A methionine on one of the target's helices lay near the middle of this binding site, with leucines nearby and acidic side chains off to one side. The target was a DRTGG domain-containing protein from Erysipelotrichaceae, possibly just one domain of it, and the binder was a 64-residue minibinder.

Target sequence: MRADEITGAVHAVTLHTADAGWKEKEYSAAFATDLMSDALAMIQKSPESTVLITGLCNAQVLRTAEMLDVNLVIIVRGKHLSDLDLSIADEMNISLFSTDLTMYETCGILYEKGLHGI

Starting binder: QRREERRERRRAELAIIRKFLKKKEKDKNGGELSKDDLKKLYEEFKKNSDDEPLIEFFIIILQQ

Backbone model:
């Protein structure tokens, strides 16, 4: 599933984008958690094709995604990062989006479209 | 070039973090790292990174 299809399906707004070509990147799995230690433990085999879905909205998410080589993050419940946190994302090749949907709704929509779990 | 070096450094750091995550999962005393394990994690991470705020950040994450 392409990044632009994923973000469009959940009506996400852009917070930050990776390098040019981010729209065409393909993703095969998603993982949803509010606990970054679980993300670090569970996202192992294909982090660059795994979407991280989270209700956290701070630098923890960015640093965890960078550590994992996750490059697409969807923040749920309409939250936004500060300008300072977004400047940290400039040093990382990460696409970061926000949806007004809850985590369960976001997961449900993407799962029905064929983006399954890790 | 600078971005690729950063990624390689992060991979080495992730390997250290995952070593201690596996230890946490195997420990049946509530799944928490011991004080000695946290000290070992800090010291091992510090050998690979001068980024003290990042080291402390991941120590906090692993206690959750």
């Amino acid at each position: 599933m392409r990044a632009d299809e994923i973000t469009g399906a959940v009506h996400a707004v852009t917070l930050h984008t990776a390098d040019a070509g981010w729209k065409e990147k393909e993703y095969s799995a998603a993982f949803a958690t509010d606990l970054m230690s679980d993300a670090l433990a569970m996202i192992q085999k294909s982090p660059e094709s795994t979407v991280l879905i989270t209700g956290l909205c701070n630098a923890q998410v960015l640093r965890t995604a960078e550590m994992l080589d996750v490059n697409l993050v969807i923040i749920v419940r309409g939250k936004h990062l500060s300008d300072l946190d977004l400047s940290i994302a400039d040093e990382m090749n990460i696409s970061l989006f926000s949806t007004d949907l809850t985590m369960y709704e976001t997961c449900g929509i993407l799962y029905e479209k064929g983006l399954h779990g890790i | 070039q600078r971005r690729e070096e950063r990624r390689e450094r992060r991979r080495a750091e992730l390997a250290i973090i995952r070593k201690f995550l596996k230890k946490k999962e195997k420990d049946k005393n509530g799944g928490e790292l011991s004080k000695d394990d946290l000290k070992k994690l800090y010291e091992e991470f510090k050998k690979n990174s001068d980024d003290e705020p990042l080291i402390e950040f991941f120590i906090i994450i692993l206690q959750q």

Every structure and binding effect here was predicted rather than measured, and could be mistaken.

That methionine was M67. The binder's first helix laid L14 and I17 against it and offered arginines to the target's D19, E66 and D69. Its third helix brought F57, F58 and I61 to the surface around target Q60 and R63. Each mutant was made from the running best, initially this design, and compared with it.

Computationally, the binder carrying R3Q bound comparably to the running best. R3, early in the first helix, had formed a salt bridge with target D19 and leaned on N93. Neutral glutamine kept neither contact, suggesting that this outlying charge pair contributed little.

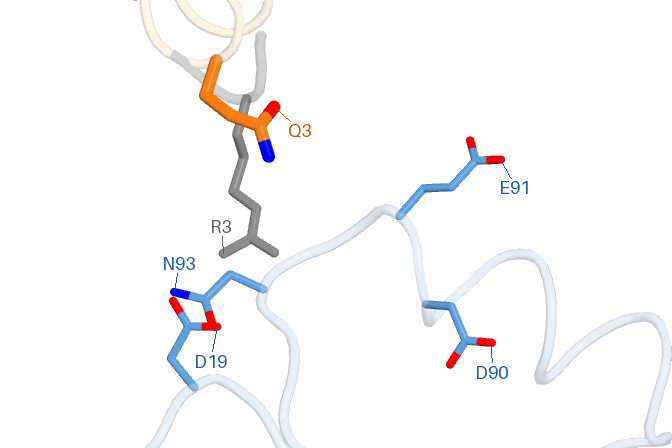
R3Q near target D19 and N93, with the old side chain gray, the new one orange and target residues blue. These views use one predicted model apiece and draw its polar contacts as dashes; some don't hold up in repeat predictions, and the text doesn't count them.

R3H had no predicted effect on binding either. Histidine, shorter than arginine and mostly uncharged, likewise gave up the target's D19 and N93 without finding another partner.

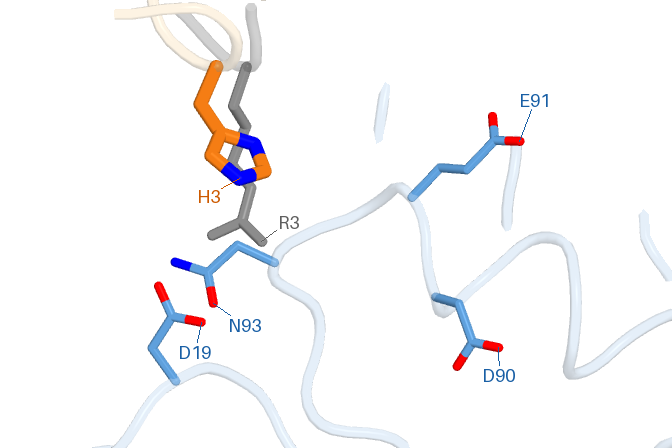
R3H with target D19, D90, E91 and N93.

With R18Q, the modelled hold on the target was essentially unchanged. The binder's R18 had hydrogen-bonded to the backbone of target L40 and I43 and rested against Q44. The shorter glutamine only grazed all three, so arginine's reach seemed dispensable here.

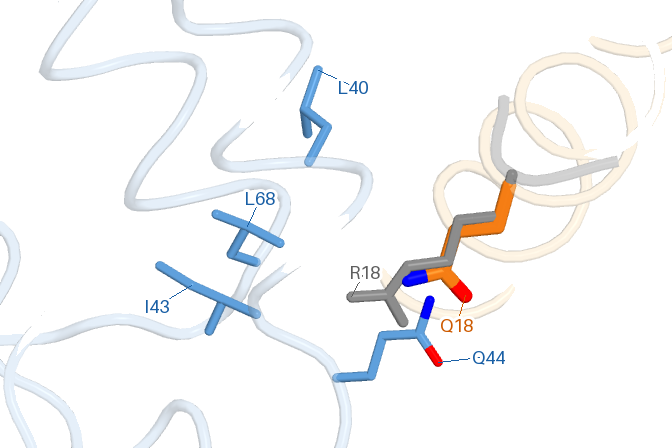
R18Q beside target L40, I43 and Q44.

The double mutant I17V/Q64R was computed to bind about as well as the running best. Valine, one carbon smaller, merely brushed target L40 and M67, where isoleucine had packed. At the binder's tail, arginine skimmed target L35 and S37 much as glutamine had. Neither substitution was kept.

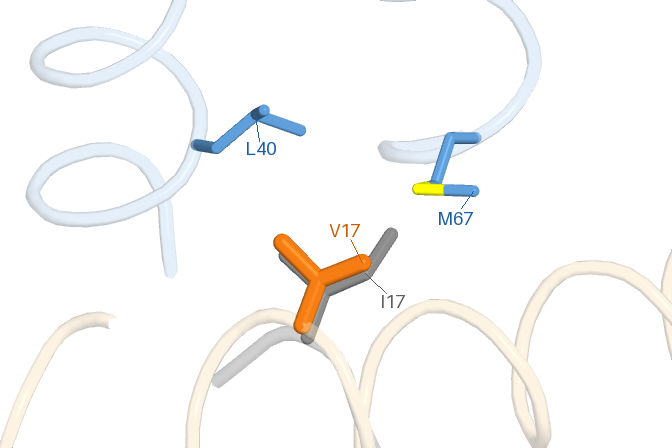
I17V facing target L40 and M67.

For L14P, the predicted effect was unfavorable. The binder's L14 had nestled against target M67 and L68, and the mutant could not be placed on the target with confidence. Proline lacks a backbone amide hydrogen, so it may have disrupted the first helix as well as removing a hydrophobic contact.

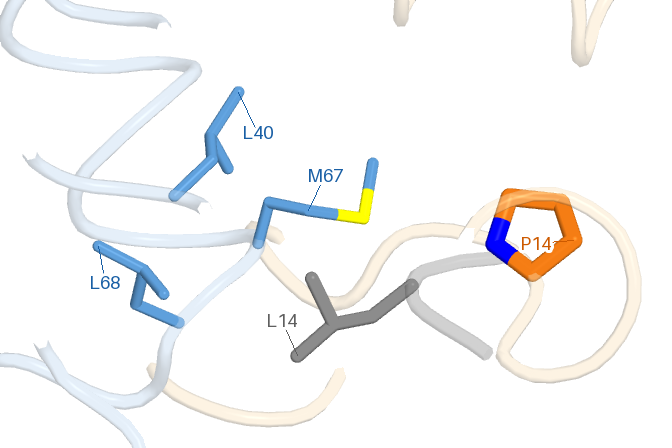
L14P laid onto the earlier design's pose, with target L40, M67 and L68.

With R6M, the expected grip stayed about the same. Uncharged methionine dropped the first helix's salt bridges from position 6 to target E66 and E91. The bridges from binder R3 to D19 and R10 to E66 went too. Such exposed pairs compete with water, which may explain the small cost.

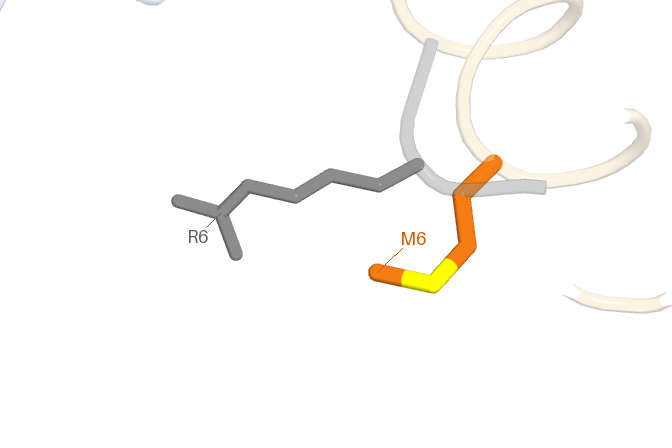
R6M, with the old binder laid onto the new pose and no target residue close enough to draw.

In the calculations, F58V bound on a par with the running best. This third-helix ring had touched target L40, R63, T64 and M67, while valine reached none of them steadily. Binder L54 moved against M67, perhaps compensating, but the contacts did not really explain this tolerance.

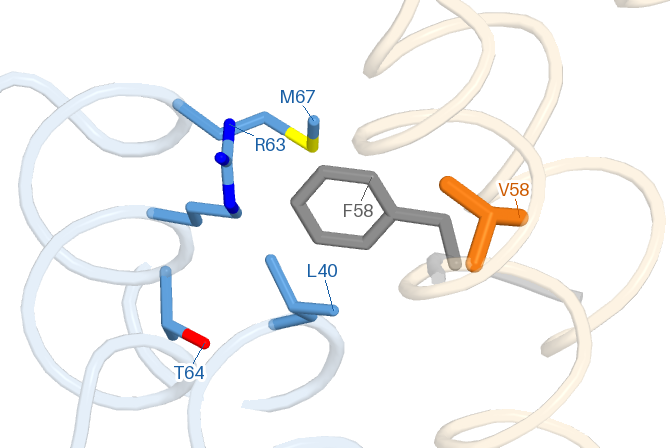
F58V opposite target L40, R63, T64 and M67.

The predicted effect of I60P was favorable, and it became the running best. Neither residue at this third-helix position touched the target steadily, but binder L54 gained a contact with target M67. Proline may have adjusted the end of the helix, although the same new contact had brought no gain with F58V.

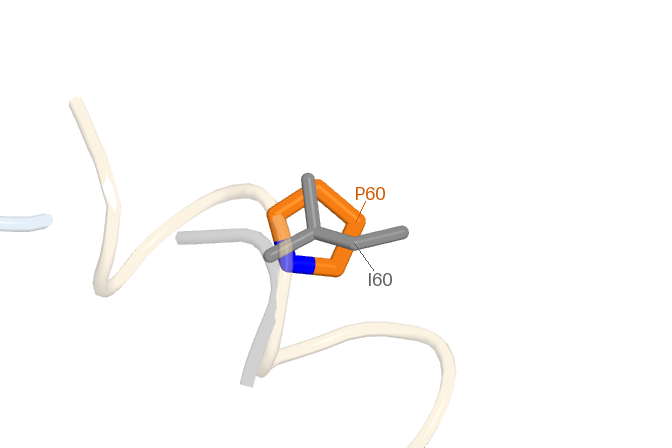
I60P, with no target residue within drawing distance.

With Q1S/P53E added, the modelled hold tightened, and both were carried forward. Neither the binder's first residue nor position 53, early in the third helix, had a steady target contact before or after. Binder Q64, however, gained a hydrogen bond to the backbone of target S37. The effect was presumably indirect and could not be assigned to either substitution.

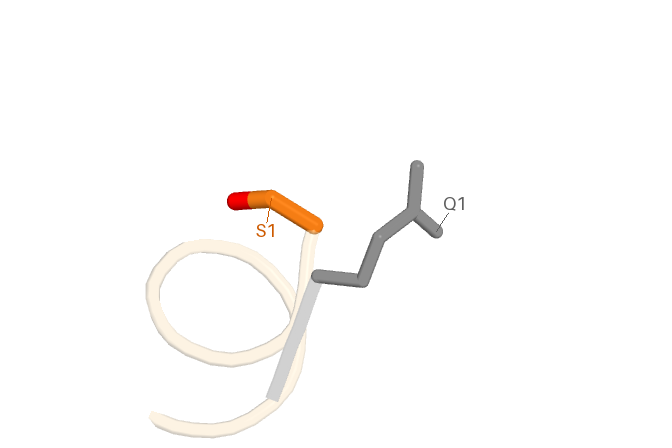
Q1S, with no target residue near enough to show.

Computationally, the binder carrying I17F bound more favorably and took over as the running best. Phenylalanine packed against target M67, as isoleucine had, while binder Q64 lost its contact with target L35. Aromatic rings sit well against methionine's polarizable sulfur, so the ring plausibly made more of the same contact.

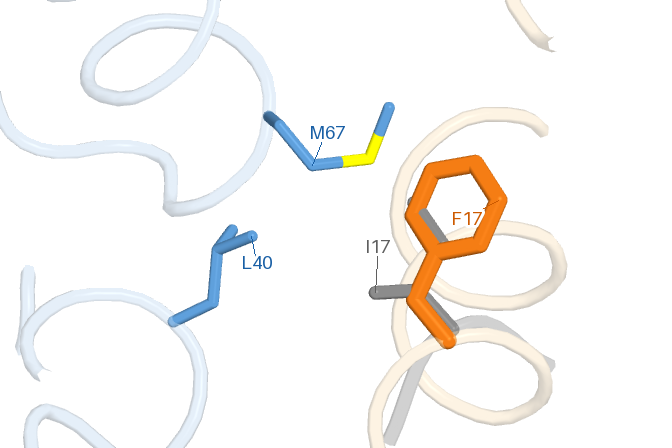
I17F alongside target L40 and M67.

E13N was predicted to be strongly unfavorable. The binder's E13, a helical turn before F17, had lain against target M67, and the shorter asparagine lost that contact. Binder F17 also slid from M67 to L40, R10 picked up target D69, and the R3 and R6 bridges to D19 and E66 broke. The whole first helix seemed to have shifted.

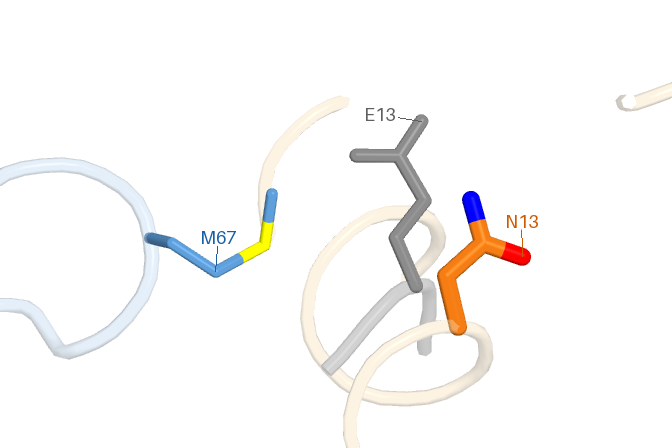
E13N next to target M67.

With L21Y/F57Y, the computed hold loosened. In the first helix, L21 had contacted target L40, whereas tyrosine lay against S37, D38 and A41 and hydrogen-bonded to D38. In the third, F57 had covered target A59, Q60 and R63, and tyrosine kept only R63. Binder E13 and F17 both left M67. The new hydrogen bond apparently could not repay the lost packing, though neither tyrosine could be singled out.

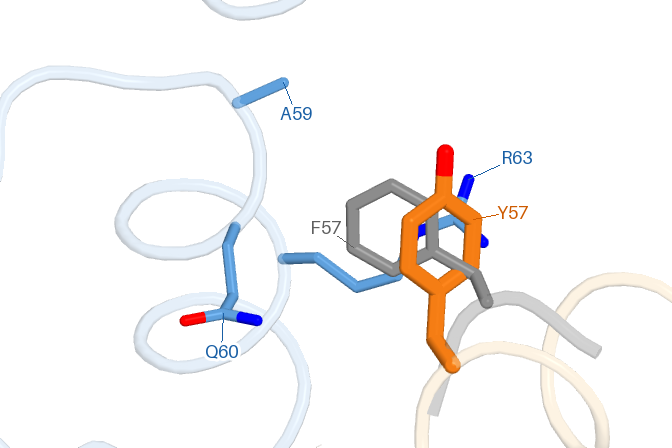
F57Y with target A59, Q60 and R63.

The binder carrying E13H was modelled as binding far less well than the running best. Like asparagine, histidine lost target M67 and brought the same reshuffling of salt bridges, and this time binder L14 also came off M67. Glutamate's flexible stem may have fitted the methionine better, or its charge may have steadied the arginine-rich helix. Both replacements removed both features.

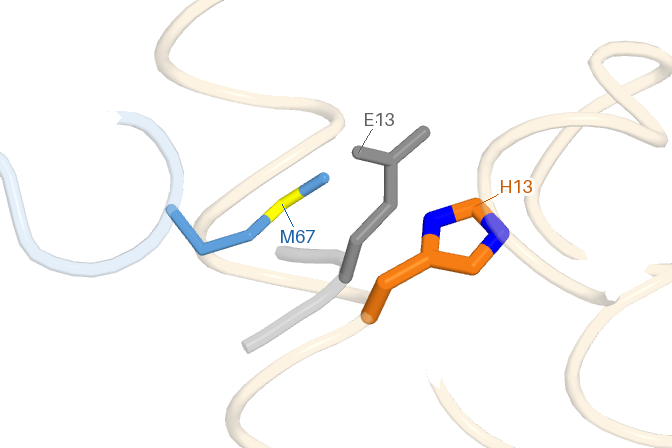
E13H beside target M67.

R3S made no appreciable difference to predicted binding. Small, polar serine lost the contacts with target D19 and N93, echoing glutamine and histidine on the earlier background.

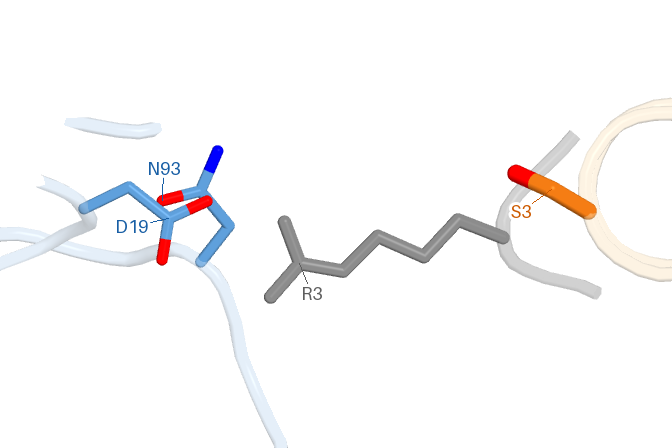
R3S near target D19 and N93.

With L14F, the expected grip weakened. The ring retained leucine's contacts with target M67 and L68 and added L40, but binder E13 lost M67, and binder Q64 lost its hydrogen bond to target Q60 while gaining one to S37. The extra bulk may have nudged its neighbors out of place.

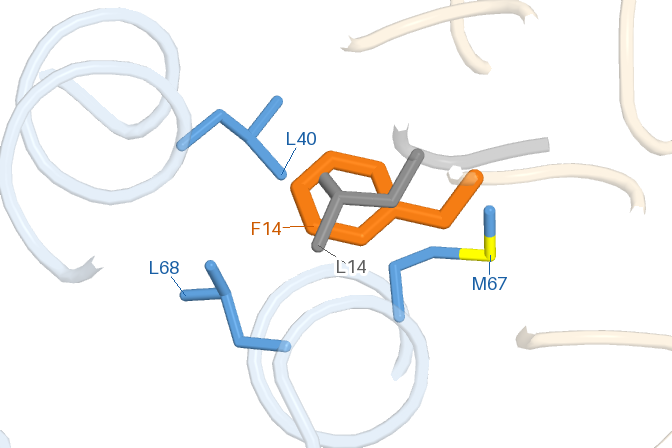
L14F among target L40, M67 and L68.

Computationally, N48K bound better than the running best and replaced it. Position 48, in the binder's second helix, had no steady target contact with either side chain, so the contacts offered no explanation. Lysine favors helices more than asparagine does and might have steadied the fold.

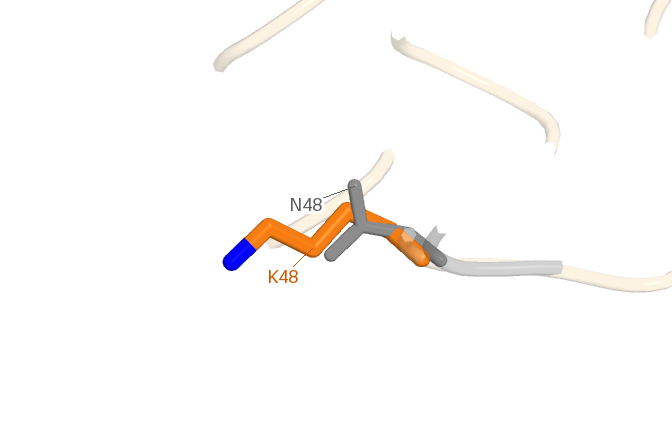
N48K, with no target residue close enough to appear.

For R18Q/Y42E, the predicted effect was severely unfavorable. Glutamine kept the backbone hydrogen bond to target L40 and the contact with Q44, but lost I43. Position 42, in the second helix, engaged the target neither before nor after, yet the first helix's salt bridges rearranged. R18Q alone had been tolerated on the starting design, which cast suspicion on Y42E, perhaps through damage to the fold. That substitution was never tried alone, however.

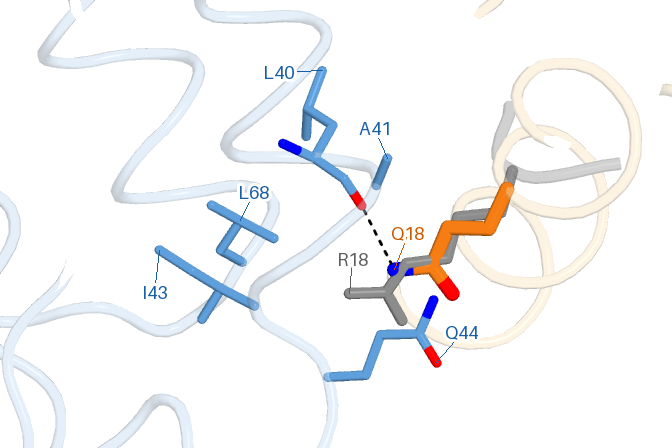
R18Q with target L40, I43 and Q44.

The best design overall therefore carried Q1S/I17F/N48K/P53E/I60P. It was predicted to bind far better than the start, with a confidently modelled interface.

Final binder: SRREERRERRRAELAIFRKFLKKKEKDKNGGELSKDDLKKLYEEFKKKSDDEELIEFFIPILQQ

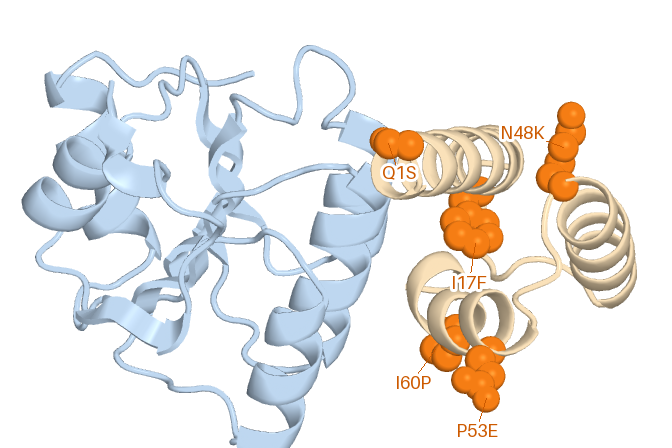
The final complex, with the target pale blue, the binder pale orange and side chains that differ from the start as orange spheres.

What the predictions favored was a close fit around target M67, with glutamate at binder position 13, leucine at 14 and phenylalanine at 17. Hydrophobic L21, L54, F57, F58 and I61 extended that surface across target M36, L40 and the helix bearing Q60 and R63, although position 58 tolerated valine. Binder Q64 added hydrogen bonds at the edge. Arginines complemented the target's acidic rim, but those at 3, 6 and 18 could each be replaced in the starting design at little predicted cost.

The predictions argued against asparagine or histidine at 13, proline or phenylalanine at 14, and the pairs L21Y/F57Y and R18Q/Y42E. They also rewarded attention beyond the contact surface, since I17F was the only retained substitution that steadily touched the target.